Designing a minibinder against a stress responsive protein from Bacteroidota

The target was a stress responsive protein from Bacteroidota, and the sequence used may represent one domain of it.

Target sequence: MIKHVVMFKLITFESRAEKQKILLEIKTRLEKLPTLISEIKNFEVGINFFDSATASDMVLISDFETNDALNQYRIHPEHVKFVDFFSTYKADGTVVDYEY

Starting binder, 78 residues: QSEEQIRIVAAALARVLRRARQRNVLPPAIMEAFERQFRRLRRRLRRVRRMGRRSRERLYEEMMELYQELMRAAGFDA

This is the structural model for those sequences.
Amino acid sequence: MIKHVVMFKLITFESRAEKQKILLEIKTRLEKLPTLISEIKNFEVGINFFDSATASDMVLISDFETNDALNQYRIHPEHVKFVDFFSTYKADGTVVDYEY
Amino acid sequence: QSEEQIRIVAAALARVLRRARQRNVLPPAIMEAFERQFRRLRRRLRRVRRMGRRSRERLYEEMMELYQELMRAAGFDA
């Protein structure tokens, strides 16, 4: 099994309300992917509730059977479509992929 | 790897390259290097029906490696 963990931070927004709107839109789009991409086994999206200088804004925690399944997810047209949208708002991010 | 799988990763590369350029997220020389590498792989893809199994596997692996490098460099991992 493969765990795919992504933590990311969005660009600066003019208002807290606009940032929250975009966080919810990203979460909604991500949560549709398990219904579209059969390689996804588990998929959890969290929005950070405590702001600090070192905090990220969101986390994705996901599971795949194999590294090949994770690669099929990365190139999947629906994932690429999400990346198109997401790239407008992403400022920073980190990824951990590990086998368990 | 099937011809279909190679074409899927090539389509993903093309779309992400276009977005990375549009977003201007990479230094020009780095962006041009990614685009040049993709063009070389696309030329090999034109011959995919004449390839043996090992040649198709190498092409797929090179395209996947380029895709992963691009996604990381552009900050588009999700």
């Amino acid at each position: 099994m493969i765990k795919h963990v992504v933590m990311f931070k969005l660009i600066t927004f003019e208002s807290r309300a606009e940032k929250q709107k975009i966080l919810l839109e990203i979460k909604t789009r991500l949560e549709k992917l398990p219904t579209l991409i059969s390689e996804i086994k588990n998929f959890e999206v969290g929005i950070n509730f405590f702001d600090s200088a070192t905090a990220s804004d969101m986390v994705l925690i996901s599971d795949f059977e194999t590294n090949d399944a994770l690669n099929q997810y990365r190139i999947h047209p629906e994932h690429v479509k999400f990346v198109d949208f997401f790239s407008t708002y992403k400022a920073d991010g980190t990824v951990v992929d590990y086998e368990y | 790897q099937s011809e279909e799988q190679i074409r899927i990763v090539a389509a993903a590369l093309a779309r992400v390259l276009r977005r990375a350029r549009q977003r201007n997220v990479l230094p020009p020389a780095i962006m041009e290097a990614f685009e040049r590498q993709f063009r070389r792989l696309r030329r090999r893809l034109r011959r995919v029906r004449r390839m043996g199994r090992r040649s198709r596997e190498r092409l797929y692996e090179e395209m996947m490696e380029l895709y992963q490098e691009l996604m990381r460099a552009a900050g588009f991992d999700a």

The site comprised a largely helical stretch of the target, from Asn71 to Thr88, together with Lys90 in a loop and strand residues such as His4, Phe8, Val95 and Asp97. The binder met it with helix 1, helix 3 and a C-terminal loop. Every structure and outcome described here was computed, and none was measured. Each mutant was made from, and compared with, the best design up to that point, called the baseline. All changes were made in the binder.

Mutant 1. Y60L replaced a helix 3 tyrosine that hydrogen-bonded to target Gln72, and F76L replaced a loop phenylalanine lying against target Val83 and Ser87. The pair came out behind in the prediction. Leu60, having no hydroxyl, made no lasting contact, although binder Gln5 picked up a bond to Gln72. Leu76 kept both neighbors with a smaller side chain. Either change could have caused the loss.

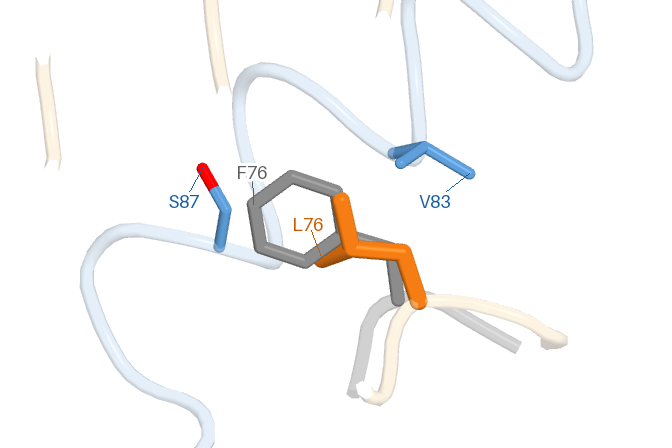
F76L beside target Val83 and Ser87, with the old side chain in gray, the new one in orange and target residues in blue. Dashes in these pictures mark polar contacts in a single prediction; a bond that most other predictions lack is treated as absent in the text.

Mutant 2. Y67W enlarged a helix 3 ring that rested on target Arg74 and Ile75 and hydrogen-bonded to the Arg74 backbone. The change was computed to be strongly unfavorable. Trp67 kept both neighbors and reached target Val80, but the hydrogen bond disappeared, as did one between binder Ala78 and target Tyr73. The indole may have been too bulky to fit without disturbing other contacts.

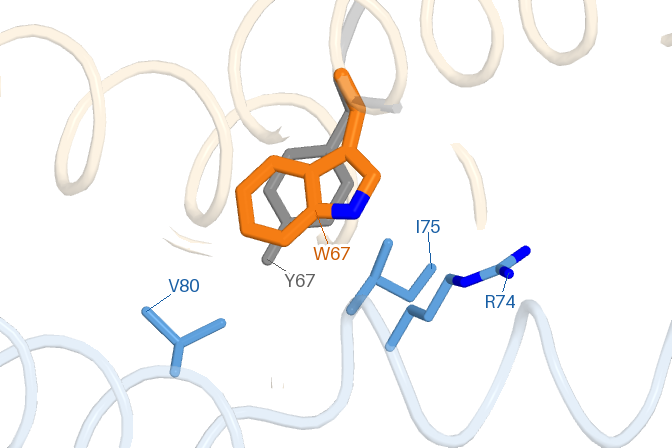
Y67W with target Arg74, Ile75 and Val80.

Mutant 3. R19K exchanged one positive residue for another in helix 1, where Arg19 touched target Asp84 and Ser87. The prediction was essentially unchanged, and the baseline stood. Lys19 kept those contacts and added a salt bridge and a backbone hydrogen bond to Asp84. Either long, basic side chain apparently suited this acidic neighbor.

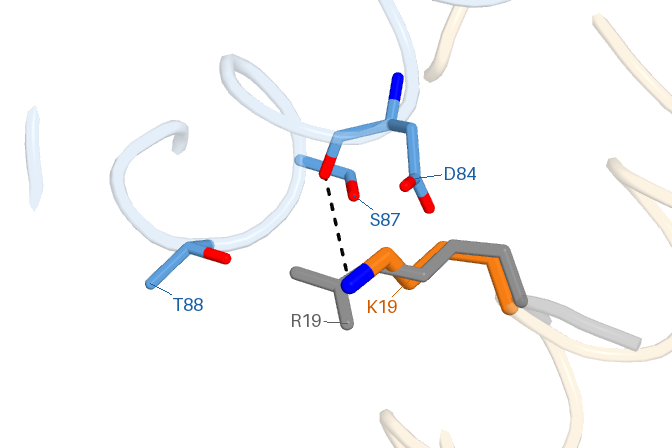
R19K with target Asp84, Ser87 and Thr88.

Mutant 4. V9A shortened a helix 1 residue that lay against target Ile75. It was expected neither to help nor to hurt, and was not kept. Ala9 only grazed Ile75, but binder Ile8, Ala12, Met64 and Tyr67 also surrounded that residue, which may have made the valine dispensable.

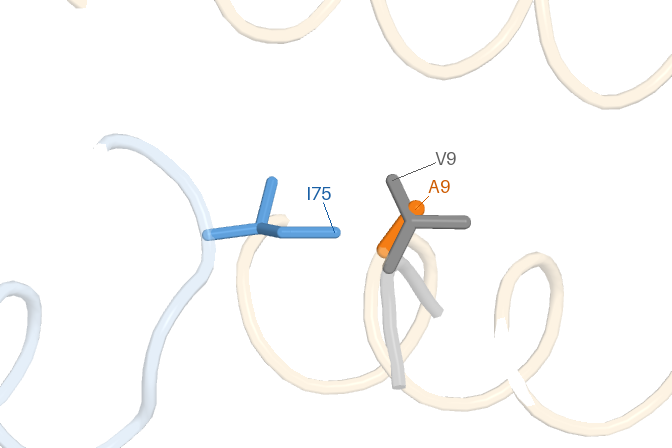
V9A beside target Ile75.

Mutant 5. V9E put an acid in place of the valine touching target Ile75, while M71Y put a ring in place of the helix 3 methionine touching target Val83. This mutant came out far behind, and the prediction could not place it reliably on the target. A charge against hydrophobic Ile75 and crowding near Val83 were both plausible causes, but they could not be separated.

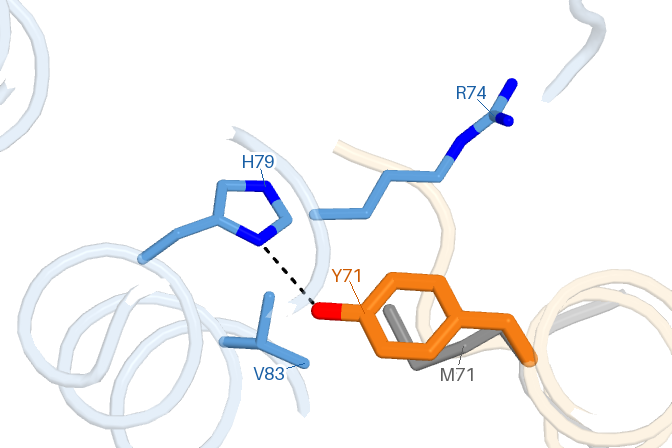
M71Y with target Arg74, His79 and Val83.

Mutant 6. A78Y altered the binder's last residue, which touched target Phe82 and Phe86 and made backbone hydrogen bonds with target His4, Tyr73 and His79. The mutant came out level in the prediction, so alanine stayed. Tyr78 preserved all of this and extended to target Val83 and Lys90, while binder Asp77 came near the similarly charged target Asp97. There was evidently room for a ring, but the wider contact brought no net gain.

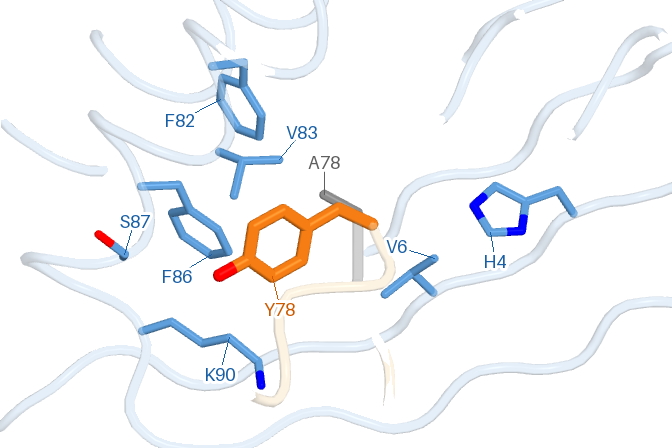
A78Y among target His4, Phe82, Val83, Phe86 and Lys90.

Mutant 7. R19K, at the arginine touching target Asp84 and Ser87, was combined with M71V, at the methionine touching target Val83. Together they were expected to hurt binding. Lys19 again formed a salt bridge with Asp84, but Val71 had no persistent partner, and binder Ala12 left target Ile75. Since R19K alone had been neutral, the likelier cause was valine, which is shorter than methionine and less suited to a helix.

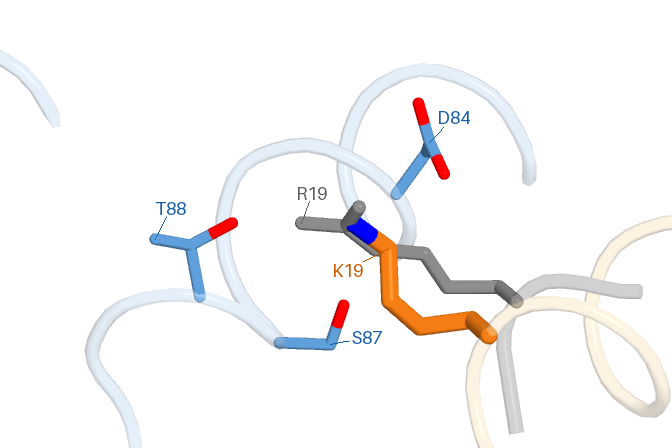
R19K, as modelled in mutant 7, with target Asp84, Ser87 and Thr88.

Mutant 8. Q68W replaced a helix 3 glutamine that hydrogen-bonded to target Asn71. The computed effect was unfavorable. Trp68 still bonded to Asn71 and also leaned on target Arg74, so the contacts did not explain the loss.

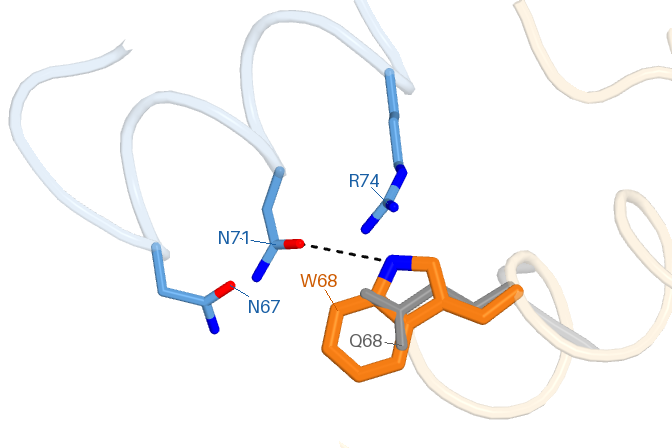
Q68W with target Asn67, Asn71 and Arg74.

Mutant 9. Y67R and F76V removed the ring resting on target Arg74 and Ile75 and the ring resting on target Val83 and Ser87. The prediction put this mutant far behind and gave it no dependable binding position. Arg67 would have brought positive charge toward Arg74, and Val76 would have covered less surface, so either or both may have been responsible.

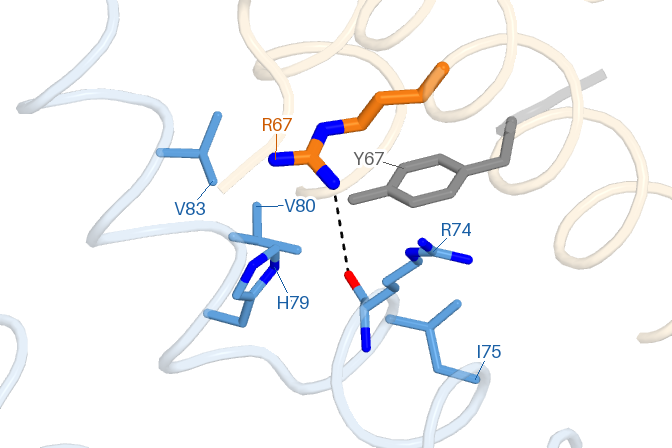
Y67R with target Arg74, Ile75, His79, Val80 and Val83.

Mutant 10. A78V added branching to the terminal alanine, which touched target Phe82 and Phe86 and bonded through its backbone to target His4, Tyr73 and His79. The change was computed to be favorable, and this mutant became the baseline. Val78 gave up the His4 bond, kept the other contacts and reached target Phe8. A compact hydrophobic group probably filled the space among the phenylalanines better than alanine, whereas tyrosine had spread toward Val83 and Lys90.

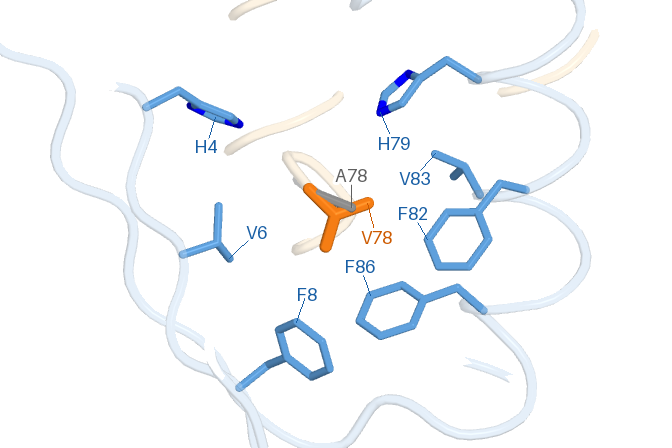
A78V among target His4, Phe8, His79, Phe82 and Phe86.

Mutant 11. R23L replaced a helix 1 arginine that touched target Ser87 and Thr88 and hydrogen-bonded to their backbone. Y67F removed the hydroxyl from the ring that lay on target Arg74 and Ile75 and bonded to the Arg74 backbone. The pair came out ahead in the prediction, and both changes were carried forward. Leu23 touched only Ser87, Phe67 kept both its neighbors, and binder Val78 lost contact with target Phe8. The hydrogen bonds at positions 23 and 67 were evidently not essential, but the contacts did not reveal which change supplied the gain.

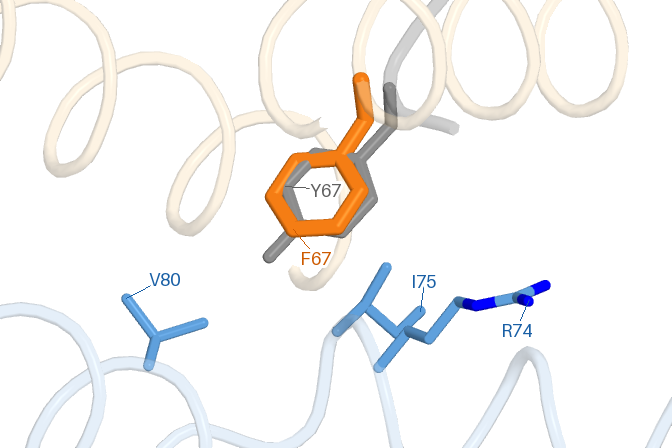
Y67F with target Arg74, Ile75 and Val80.

Mutant 12. R19Y removed an arginine that by now formed a salt bridge with target Asp84 and hydrogen bonds with Asp84, Ser87 and Thr88. V78H replaced the valine lying against target Phe82 and Phe86. The combination was expected to hurt greatly. Tyr19 merely touched Asp84, and binder Arg15 lost its own salt bridge to that residue. His78 gained backbone bonds but left Phe82 for target Val83 and Lys90. Lost charge pairing and poorer hydrophobic filling could each have contributed.

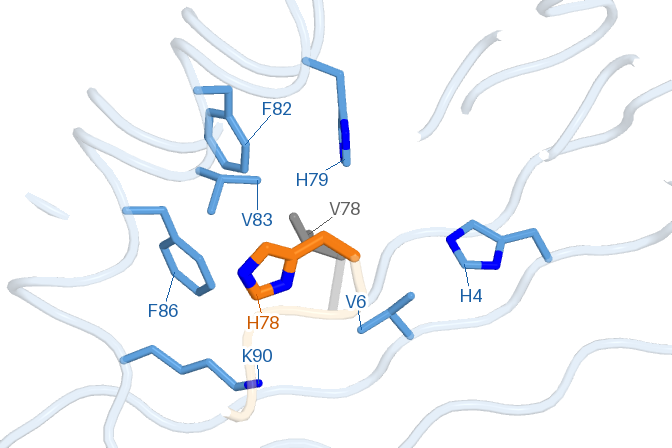
V78H among target His4, His79, Phe82, Val83, Phe86 and Lys90.

Mutant 13. F76W enlarged the loop ring lying against target Val83 and Ser87. It was expected to help, and joined the baseline. Trp76 had the same neighbors, while binder Asp77 left target Val95 and formed a salt bridge with target Arg74, despite nearing Asp97. Binder Val78 regained its backbone bond to target Tyr73. The broader ring may have covered its patch more fully and seated the loop better.

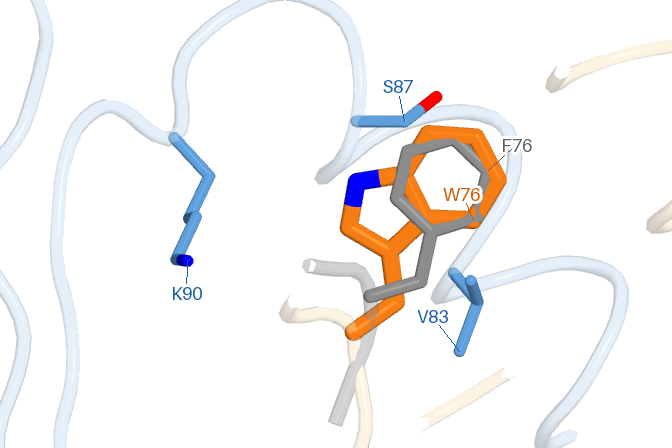
F76W with target Val83, Ser87 and Lys90.

Mutant 14. V9M and A12F enlarged two helix 1 residues that both touched target Ile75. The computed result was strongly unfavorable. Met9 stayed on Ile75, but Phe12 lay against target Pro77 instead. Binder Ile8 lost Ile75, and binder Arg72 came near the positive target Arg74. The added bulk probably shifted the binder, although this mutant alone could not show which change did so.

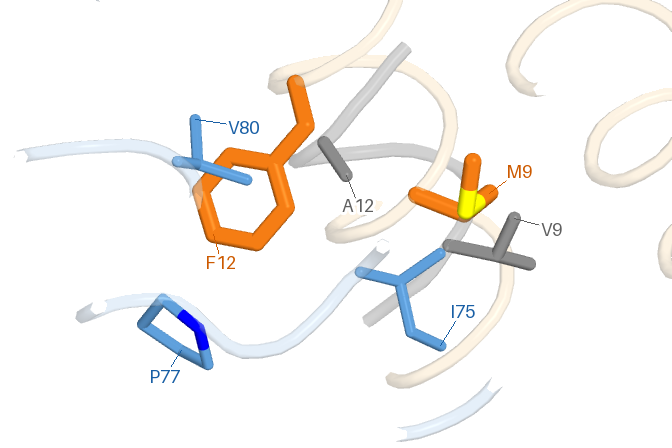
A12F and V9M with target Ile75, Pro77 and Val80.

Mutant 15. V16E introduced an acid where helix 1 only brushed target Val80. D77E lengthened the loop aspartate that paired with target Arg74 and lay near target Asp97. In the prediction, the mutant came out far behind. Glu16 touched Val80 but sat close to target Asp84, inviting repulsion. Glu77 gave up the salt bridge, touching target Val95 and bonding through its backbone to target Lys90 instead. Either electrostatic change could have been costly.

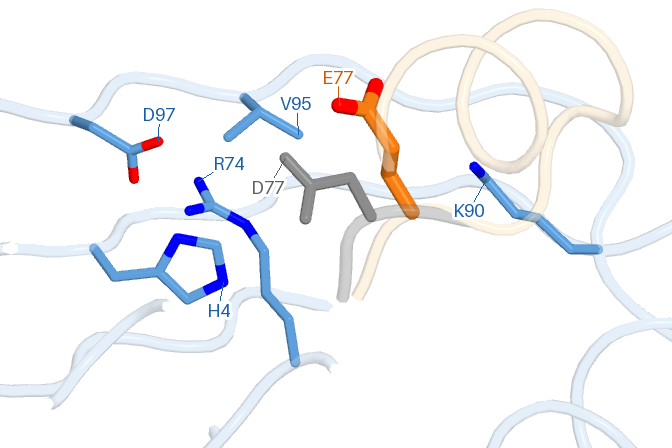
D77E with target His4, Arg74, Lys90, Val95 and Asp97.

Mutant 16. A12V modestly enlarged the helix 1 alanine touching target Ile75. The change was expected to hurt severely. Val12 met target Val80 instead, and binder Ile8 and Val9 both lost Ile75. As in mutant 14, binder Arg72 approached target Arg74. Position 12 appeared to be a point of close approach, where even valine pushed the helix out of place.

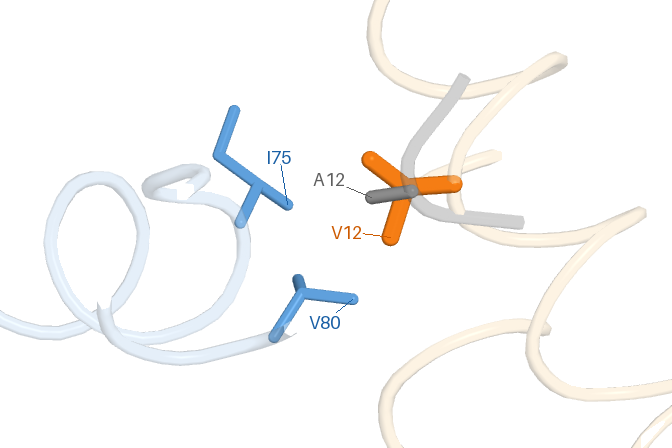
A12V with target Ile75 and Val80.

Mutant 17. V78A restored the original terminal residue in place of the valine touching target Phe82 and Phe86. It came out behind in the prediction. Ala78 kept the backbone bonds to target Tyr73 and His79 and still touched Phe86, but no longer reached Phe82. This supported the inference that valine contributed by filling hydrophobic space.

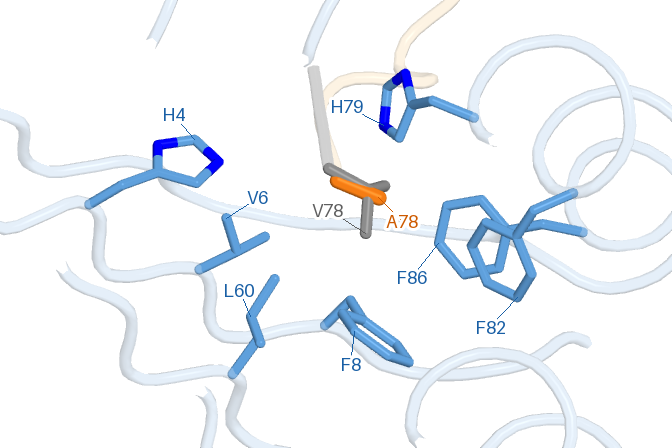
V78A among target Phe8, His79, Phe82 and Phe86.

Mutant 18. F67K replaced the ring resting on target Arg74 and Ile75, and D77L replaced the aspartate that paired with Arg74 and lay near target Asp97. The pair was computed to be highly unfavorable, and no trustworthy arrangement of the complex emerged. Together the changes removed aromatic packing, took away Arg74's acidic partner and introduced a positive charge nearby. Their separate shares remained unknown.

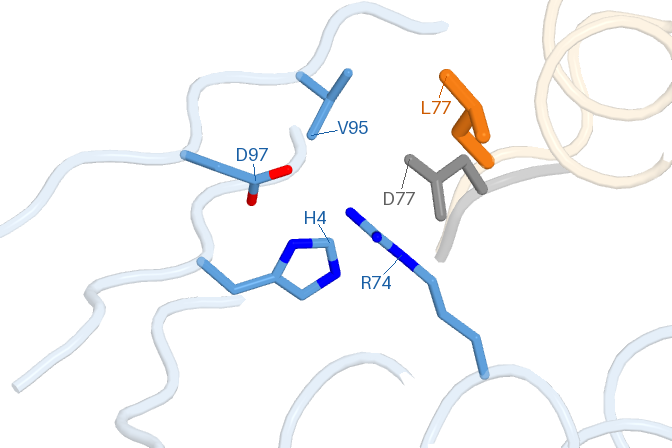
D77L with target His4, Arg74, Val95 and Asp97.

The best design overall was mutant 13, which carried R23L, Y67F, F76W and A78V. It came out far ahead of the starting binder in the prediction, and its interface was modelled with confidence.

Final binder: QSEEQIRIVAAALARVLRRARQLNVLPPAIMEAFERQFRRLRRRLRRVRRMGRRSRERLYEEMMELFQELMRAAGWDV

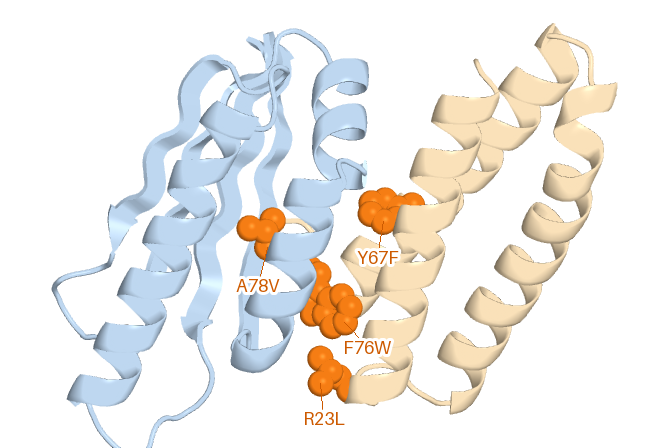
The final complex, with the target in pale blue, the binder in pale orange and the side chains that differ from the start as orange spheres.

The predictions favored a binder that fitted closely around the target's hydrophobic residues. Target Ile75 was enclosed by binder Ile8, Val9, Ala12, Met64 and Phe67. Position 12 needed to stay small, position 9 tolerated alanine, and position 67 suited phenylalanine or tyrosine but not tryptophan. Target Val83 was best covered by a long, flexible Met71 and a broad Trp76 from the binder. At the C-terminus, compact Val78 was preferred against target Phe82 and Phe86, with its backbone bonded to target Tyr73 and His79.

Around these patches, the predictions favored complementary polar groups. Binder Arg15 and Arg19 paired with target Asp84, and lysine served equally well at position 19 when tested alone. Binder Asp77 paired with target Arg74, while binder Tyr60 and Gln68 bonded to target Gln72 and Asn71. Leucine was acceptable at binder position 23.

The clearest changes to avoid were added bulk at binder position 12, tryptophan at 67 or 68, and a return to alanine at 78. Acids at 9 or 16, bases at 67, and replacements for Tyr60, Met71 or Asp77 also appeared in unfavorable predictions, though only alongside other changes. Extra contacts alone did not bring a predicted gain, and the favored side chains were those that fitted while leaving the rest of the interface largely in place.